The target is a thioredoxin family protein from Actinomycetes.

Target sequence: MDVEVRYIQGCPSVTVTRERLALALDAVGHPDTDVRLRLVRSVEEAQELGFVGSPTVLVDGTDLFATTEAAIGLSCRLYRDGAAVSGSPSVEQLTDALAERLRTG

Starting nanobody, numbered sequentially along the chain: EVQLVESGGGVVQPGGSLRLSCAASGFTLGDYNTAWYRQAAGIERELIASIVFQRTKMYVDSVKGRFTISRDNSENTMYLQMNSLRAEDTGLYYCARSRFGGFDKIYWGQGTLVTVSS

Co-folded model of the target and the binder:
């Protein structure tokens, strides 16, 4: 399982997302998974990558929370968990999404 | 008192290897998020590798597959094994620690210089 986090320096949520991702990986039985971190530095790079905001978590090259309404750009991304909105997925959201990928992959 | 002391830097040819060490005192490495940063001349320190919590290793894409972060709890020392070194890897390498979940002060070492030159 190949895990990558793409981010920009202007979005503070990447720190908490890294921590939550580590907890979620442990919860799904993959605590030894190395995670790639990628700083997206330019609009050109964002266009090449299809980057839809910071942070984006990819598993095996595919956005874990793919959406049809996302715009490519150097912006902070928002995640919904019920009524709550945050700059980071929750541990529960990450755990559930990872578990689903492991079942279907 | 919290201290981090980096060592193992030096001059190496492209394609070569180095192993950096970070000896910690005043705290237990395994109780904190710990990381290696590097700083090339004229730019900000950048995170390159970290151990989150006890064992989740995270790497920037430019070093993944070439660098390995590790920890020896009995020696309270963190390491960075650097293989297939490139000119762009030249810089000052710092180890750092921070607490889980926030705005805690980041504690830095003094840095160890890595120069990759032909």
């Amino acid at each position: 399982m190949d895990v990558e986090v793409r981010y920009i320096q202007g979005c503070p949520s990447v720190t908490v997302t890294r921590e939550r991702l580590a907890l979620a990986l442990d919860a799904v039985g993959h605590p030894d998974t190395d995670v790639r971190l990628r700083l997206v530095r330019s609009v050109e790079e964002a266009q090449e990558l299809g980057f839809v905001g910071s942070p984006t978590v990819l598993v095996d090259g595919t956005d874990l929370f793919a959406t049809t309404e996302a715009a490519i750009g150097l912006s902070c991304r928002l995640y919904r968990d019920g009524a709550a909105v945050s700059g980071s997925p929750s541990v529960e959201q990450l755990t559930d999404a990872l578990a689903e990928r492991l079942r279907t992959g | 008192e919290v201290q981090l002391v980096e060592s193992g830097g030096g001059v190496v040819q492209p394609g070569g290897s180095l192993r950096l060490s970070c000896a910690a005192s005043g705290f237990t490495l395994g109780d904190y998020n710990t990381a290696w940063y590097r700083q090339a001349a004229g730019i900000e320190r950048e995170l390159i590798a970290s151990i989150v919590f006890q064992r989740t290793k995270m790497y920037v894409d430019s070093v993944k597959g070439r660098f390995t972060i590790s920890r020896d709890n009995s020696e309270n020392t963190m390491y960075l094994q650097m293989n297939s070194l490139r000119a762009e890897d030249t810089g000052l390498y710092y180890c750092a620690r921070s607490r889980f979940g926030g705005f805690d002060k980041i504690y830095w070492g003094q840095g160890t210089l890595v120069t990759v030159s032909s």

All structures and outcomes described here are computed predictions, and none has been measured in the lab.

## Step 1: Leucine at 103

The CDR3 mutation p.Phe103Leu weakens predicted binding, so the starting design remains the template, the best design so far. Binder Phe103 has no consistent target contact, and the leucine variant cannot be placed reliably on the target. The contacts do not explain the loss.

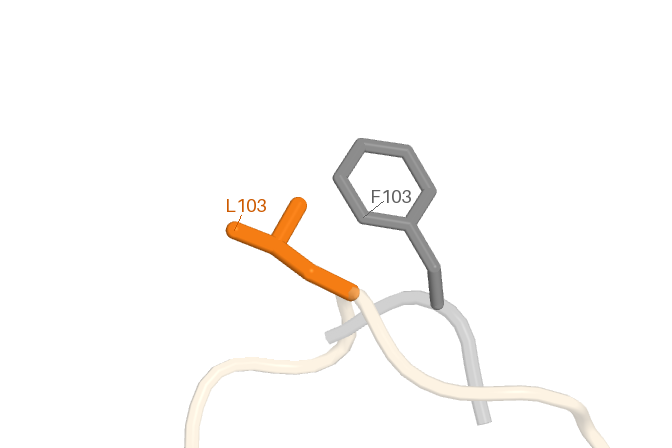
Close-up of p.Phe103Leu, with the old side chain gray and the new one orange; target residues, blue in close-ups, are too distant to appear here. The close-ups each come from a single predicted structure, whose polar contacts are dashed; a bond that most other predictions lack is treated as absent in the text.

## Step 2: Asparagine at 53, proline at 105

Together, p.Phe53Asn and p.Lys105Pro are expected to enhance affinity, and both enter the template. In CDR2, Phe53 rests against target helix residues Glu19, Ala22 and Leu23, whereas Asn53 only grazes target Ala22, Leu23 and Asp26. Binder position 105 makes no lasting contact before or after.

Elsewhere, binder Phe103 settles against target Glu19, while binder Asn33 and Val52 lose touch with it, and binder Arg55 loses its salt bridge to target Asp26. Proline may stiffen CDR3, but neither mutation can be credited alone.

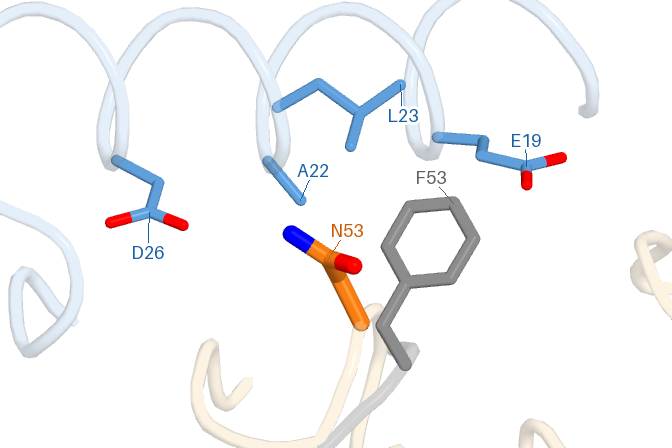
The p.Phe53Asn site beside target Glu19, Ala22, Leu23 and Asp26.

## Step 3: Glutamine at 53

With p.Asn53Gln, predicted binding is much weaker, and the template keeps asparagine. Glutamine carries the same amide on a slightly longer arm, yet no convincing complex emerges. Asparagine's faint contacts with the target helix do not account for so large an effect.

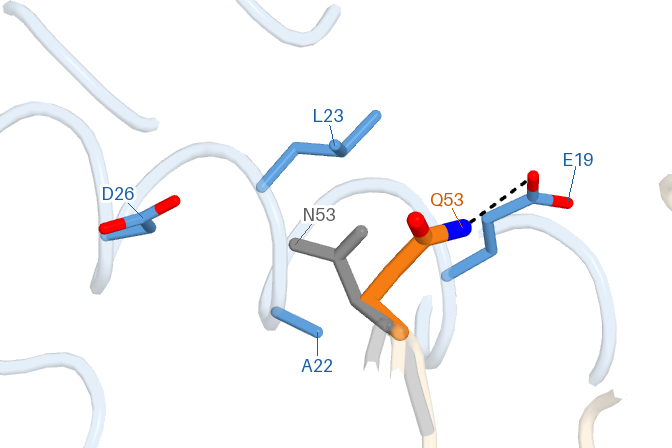
The p.Asn53Gln site with target Glu19, Ala22, Leu23 and Asp26.

## Step 4: Glutamate at 59

The predicted effect of p.Tyr59Glu is strongly negative, so it is dropped. In CDR2, Tyr59 lies against target Asp34, and its backbone hydrogen-bonds to the backbone of target strand residues Val35 and Leu37. The variant has no dependable binding geometry. Losing the ring may be costly, and a negative charge beside Asp34 could add repulsion.

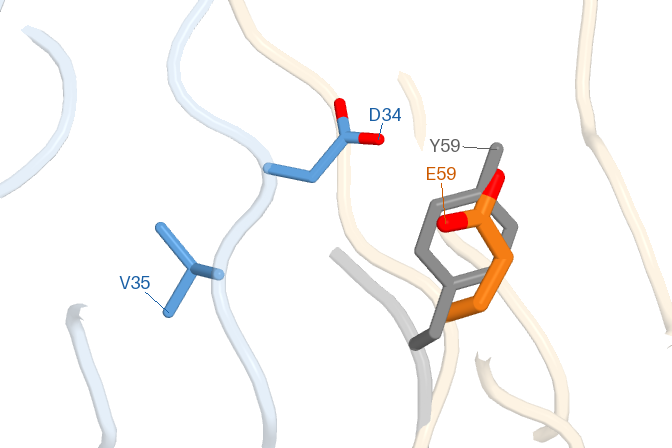
The p.Tyr59Glu variant laid onto the template's pose, near target Asp34 and Val35.

## Step 5: Asparagine at 59

Predicted binding is also much weaker with p.Tyr59Asn, and tyrosine stays. The binder's placement again becomes uncertain. Asparagine is neutral, so charge alone cannot explain both losses. The tyrosine ring, resting on target Asp34, may help hold the binder's backbone against the target strand.

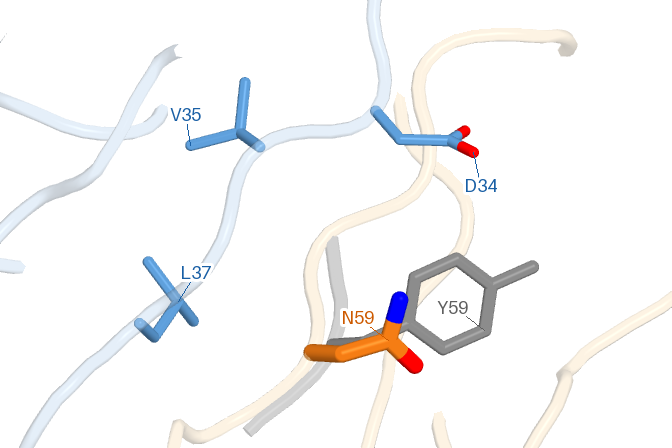
The p.Tyr59Asn site with target Asp34, Val35 and Leu37.

## Step 6: Positions 52, 56 and 103

Combining p.Val52Trp, p.Thr56Tyr and p.Phe103Gln is expected to reduce affinity sharply, and none is kept. In the template, Val52 and Thr56 both touch target Ala22, Thr56 hydrogen-bonds to the backbone of target Pro31, and Phe103 covers target Thr15, Arg18 and Glu19. The variant yields no reliable complex. Two large rings may crowd the helix, though the CDR3 change could also be responsible.

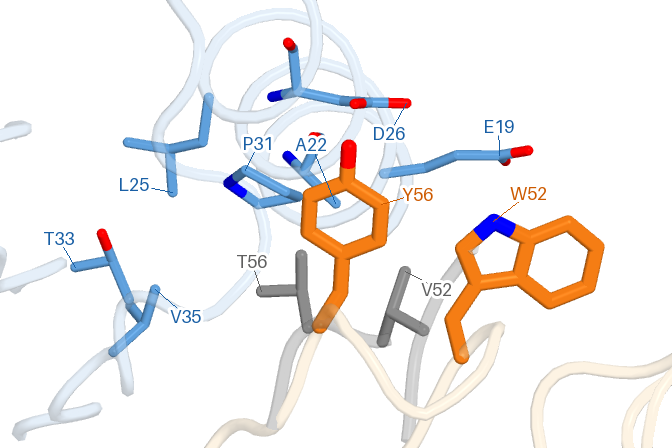
Mutations p.Val52Trp and p.Thr56Tyr overlaid on the template's pose, with target residues including Glu19, Ala22 and Pro31.

## Step 7: Threonine at 103

On its own, p.Phe103Thr has a large negative predicted effect, leaving the template unchanged. The variant's position on the target is unresolved. Short, neutral threonine may give up the ring's contact with target Thr15, Arg18 and Glu19 while offering little in return.

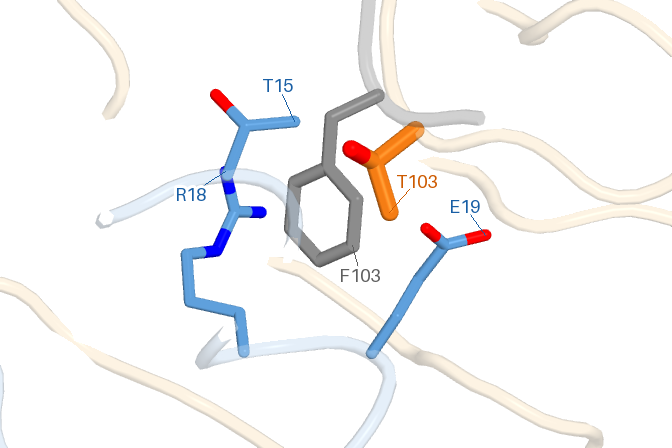
The p.Phe103Thr site facing target Thr15, Arg18 and Glu19.

## Step 8: Aspartate at 103

With p.Phe103Asp, predicted binding is stronger, and this becomes the template. Aspartate retains the contact with target Thr15 and replaces the ring's packing against target Arg18 with a salt bridge. That attraction plausibly compensates for the smaller side chain. The gain comes even though binder Thr56 loses its hydrogen bond to target Pro31.

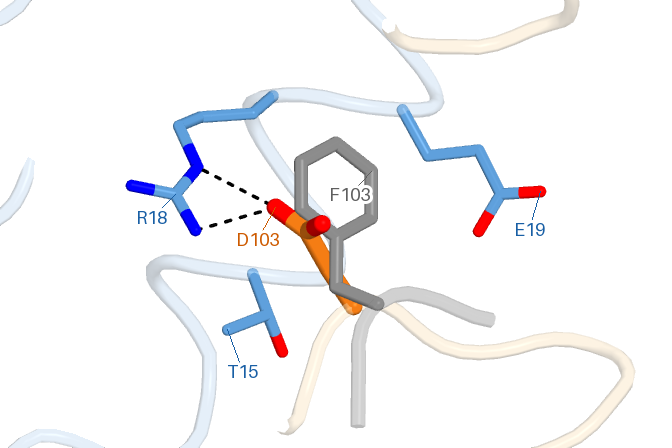
The p.Phe103Asp site facing target Thr15, Arg18 and Glu19.

## Step 9: Valine at 56

The predicted effect of p.Thr56Val is roughly neutral, so the template retains threonine. Valine has a similar shape, with a methyl replacing the hydroxyl. It preserves the contact with target Ala22 and adds one with target Pro31, suggesting that compact shape matters more here than polarity.

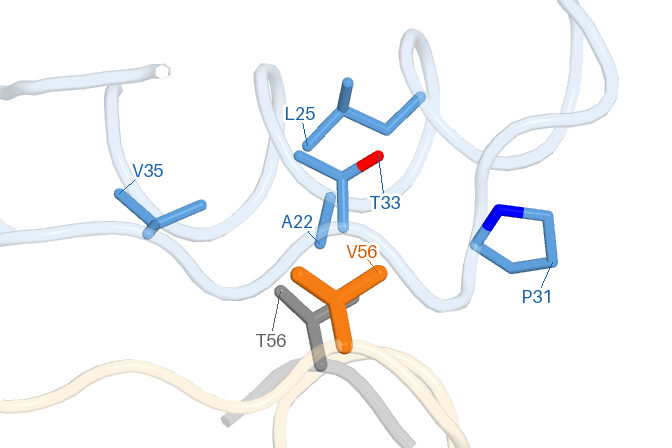
The p.Thr56Val site among target Ala22, Leu25, Pro31, Thr33 and Val35.

## Step 10: Tryptophan at 55, aspartate at 59

Pairing p.Arg55Trp with p.Tyr59Asp makes predicted binding much weaker, and both are discarded. The original side chains lean on target loop residues Pro31 and Asp34, respectively, while the variant cannot be positioned with confidence. Given the earlier results at 59, losing tyrosine could suffice, so tryptophan's own effect is unknown.

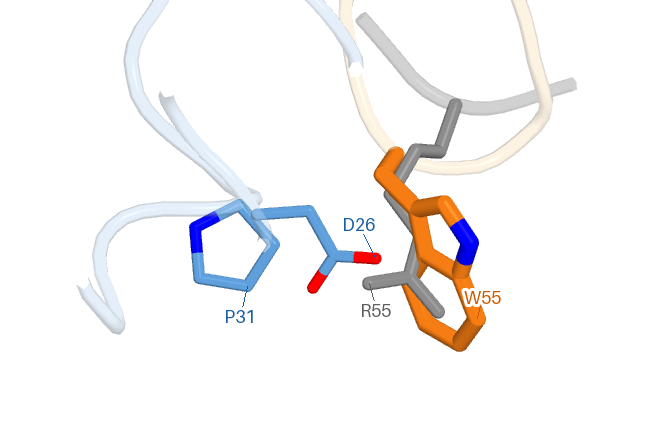
Mutation p.Arg55Trp overlaid on the template's pose, beside target Asp26 and Pro31.

## Step 11: Alanine at 58

The mutation p.Met58Ala is expected to reduce affinity greatly and is not kept. Binder Met58 spans the target's helix and strand, touching Arg18, Val35 and Leu37. Alanine gives no trustworthy complex, probably because its single methyl leaves that space unfilled.

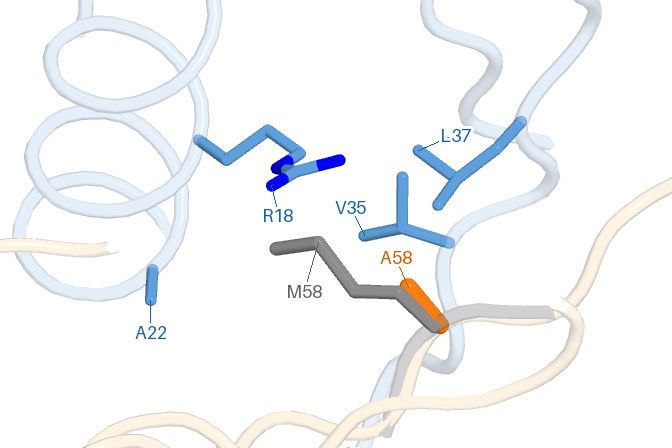
The p.Met58Ala variant laid onto the template's pose, with target Arg18, Ala22, Val35 and Leu37.

## Step 12: Tyrosine at 53, serine at 55

For p.Asn53Tyr with p.Arg55Ser, the predicted effect is strongly negative, and the template stands. Binder Asn53 contacts target Ala22 and Leu23, and binder Arg55 contacts target Pro31, but the variant's contacts are uncertain. Serine may be too short to reach the loop, or tyrosine may fit the helix poorly; the pair cannot separate these possibilities.

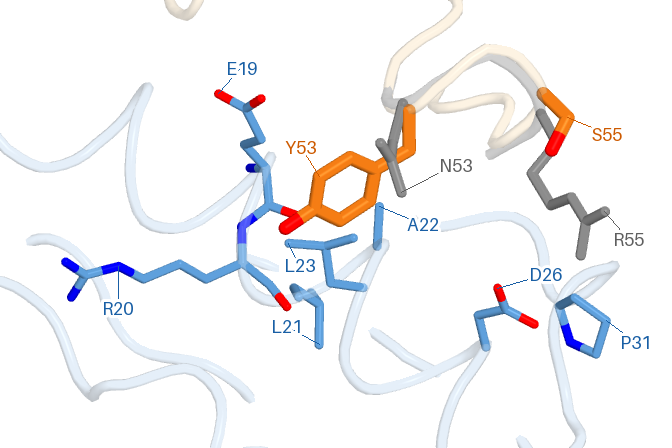
Mutations p.Asn53Tyr and p.Arg55Ser overlaid on the template's pose, with target residues including Ala22, Leu23, Asp26 and Pro31.

## Step 13: Valine at 59

Introducing p.Tyr59Val leaves predicted binding far weaker, so tyrosine remains. No clear binding arrangement replaces the contacts with target Asp34, Val35 and Leu37. A small hydrophobic side chain apparently cannot stand in for the ring either.

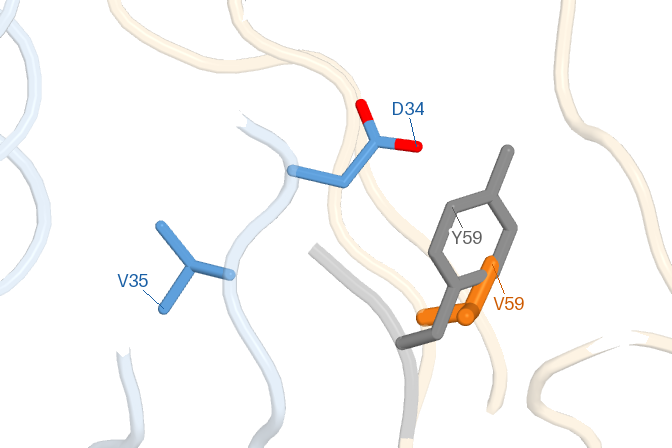
The p.Tyr59Val variant laid onto the template's pose, near target Asp34 and Val35.

## Step 14: Phenylalanine at 56, leucine at 104

Together, p.Thr56Phe and p.Asp104Leu are expected to reduce affinity substantially, and neither carries forward. Binder Thr56 sits against target Ala22, while binder Asp104 only brushes target Thr15. The variant has no well-defined placement. As in step 6, a ring at 56 may be too bulky, but neither step tests it alone.

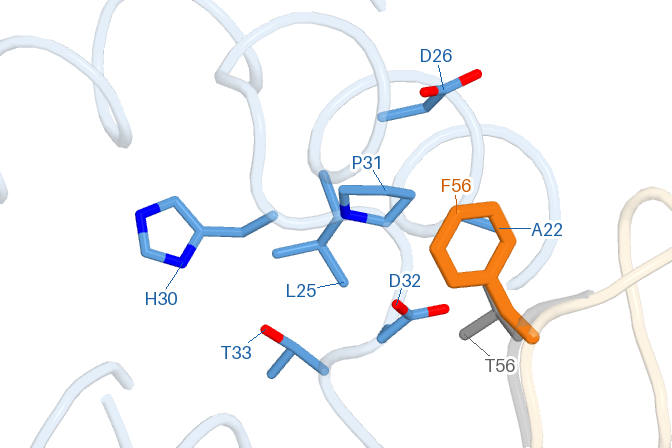
Mutation p.Thr56Phe overlaid on the template's pose, with target residues including Ala22, Leu25 and Pro31.

## Step 15: Arginine at 58

With p.Met58Arg, predicted binding is much weaker, and methionine stays. The complex is again uncertain. Arginine has the length alanine lacks, but it would bring positive charge beside target Arg18 and the nonpolar Val35 and Leu37. This site seems to need both reach and hydrophobicity.

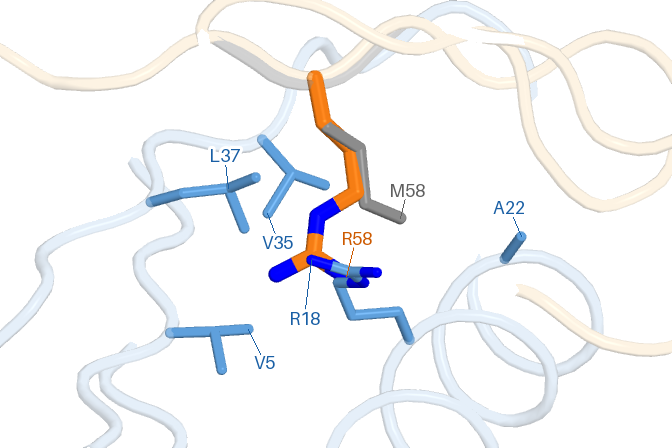
The p.Met58Arg variant laid onto the template's pose, with target Val5, Arg18, Ala22, Val35 and Leu37.

## Step 16: Aspartate at 106

The predicted effect of p.Ile106Asp is positive, and it joins the template. Neither side chain at this CDR3 position consistently touches the target. Elsewhere, binder Asn33 regains its hydrogen bond to target Glu19, binder Asn53 leaves target Leu23, and binder Asp103 loses its salt bridge to target Arg18. An effect on loop shape is possible, but the contacts offer no clear explanation.

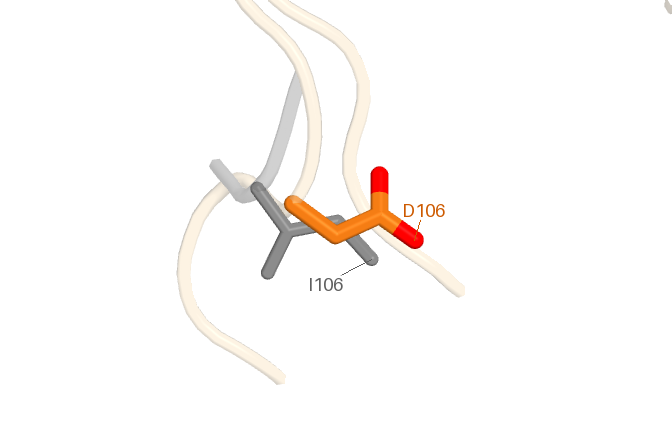
The p.Ile106Asp site, with no target residue near enough to draw.

## Step 17: Phenylalanine at 53, leucine at 103

Combining p.Asn53Phe and p.Asp103Leu strengthens predicted binding, and both are adopted. Binder Asn53 touches target Glu19 and Ala22 and hydrogen-bonds to the Glu19 backbone; phenylalanine instead lies against Glu19 and Leu23. Where binder Asp103 now only skims target Thr15, leucine reaches Thr15, Arg18 and Glu19.

Broader packing along the helix may explain the gain, despite a lost salt bridge between binder Glu46 and target Arg41. The same residues at 53 and 103 fare poorly in step 1, so their value appears to depend on the changes at 105 and 106.

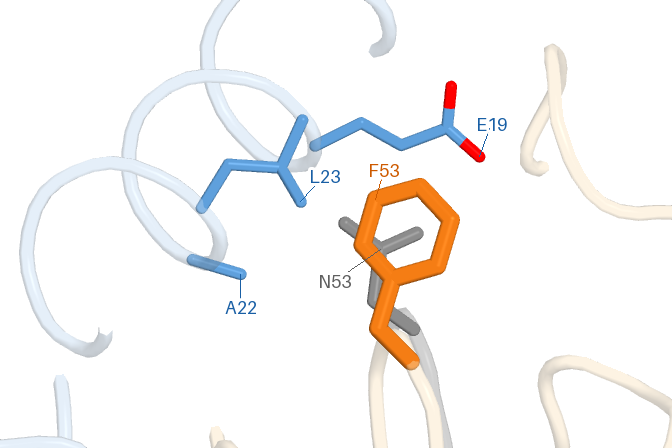
The p.Asn53Phe site beside target Glu19, Ala22 and Leu23.

## Step 18: Positions 53, 100 and 102

The combination of p.Phe53Asn, p.Phe100Leu and p.Gly102Ser is expected to enhance affinity and becomes the template. Binder Asn53 keeps the contact with target Leu23 but gives up target Glu19, which also loses its hydrogen bond from binder Asn33. In CDR3, Leu100 grazes Glu19 as phenylalanine does, and Ser102 preserves glycine's backbone hydrogen bond to it. These contacts neither explain the gain nor single out one mutation.

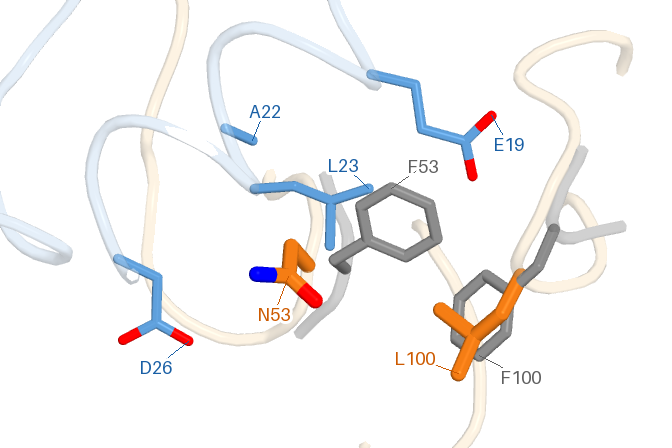
Mutations p.Phe53Asn and p.Phe100Leu with target Glu19, Ala22, Leu23 and Asp26.

## Step 19: Positions 33, 53 and 103

With p.Asn33Tyr, p.Asn53His and p.Leu103Asn, predicted binding is far weaker, and the template is unchanged. In CDR1, Tyr33 turns a faint contact with target Glu19 into packing and a hydrogen bond. Binder His53 touches target Ala22 as well as Leu23. Binder Asn103 forms hydrogen bonds with target Pro12 and Thr15 but abandons leucine's contact with Arg18.

Binder Ser102 also loses its backbone hydrogen bond to target Glu19. These losses may outweigh the additions, since new hydrogen bonds must repay the cost of removing water from polar groups.

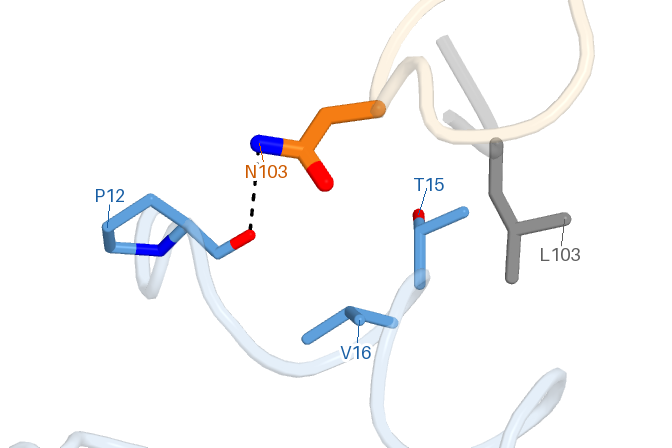
The p.Leu103Asn site, with the template laid onto the variant's pose, near target Pro12, Thr15 and Val16.

## The resulting design

The best design overall comes from step 18, with far stronger predicted binding than the start. It carries p.Phe53Asn, p.Phe100Leu, p.Gly102Ser, p.Phe103Leu, p.Lys105Pro and p.Ile106Asp.

Final sequence: EVQLVESGGGVVQPGGSLRLSCAASGFTLGDYNTAWYRQAAGIERELIASIVNQRTKMYVDSVKGRFTISRDNSENTMYLQMNSLRAEDTGLYYCARSRLGSLDPDYWGQGTLVTVSS

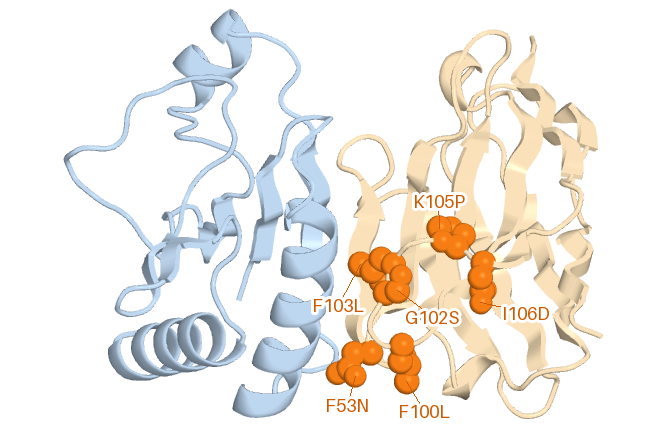
The whole final complex, with the target pale blue, the binder pale orange and side chains that differ from the start as orange spheres.

## What this target wants

The predictions favor a binder that pairs its backbone with the target strand at Val35 and Leu37, here through binder Lys57, Tyr59 and Asp61, the last also forming a salt bridge with target Arg36. Along this stretch, they favor long, nonpolar Met58 and aromatic Tyr59. Alanine or arginine at 58, and glutamate, asparagine or valine at 59, all greatly weaken predicted binding.

Against target Ala22, compact residues at binder positions 52 and 56 look safest, with threonine and valine comparable at 56; large rings are disfavored, although tested only in combinations. Binder position 53 accommodates asparagine or phenylalanine depending on context, while glutamine is one to avoid.

In CDR3, the favored arrangement has backbone hydrogen bonds from Gly101 and Ser102 to target Glu19, and a side chain at 103 that reaches target Thr15 and Arg18. Aspartate can serve there, as can leucine alongside Pro105 and Asp106, whereas threonine is disfavored. The predictions suggest judging this loop as a whole, including the residues that do not touch the target.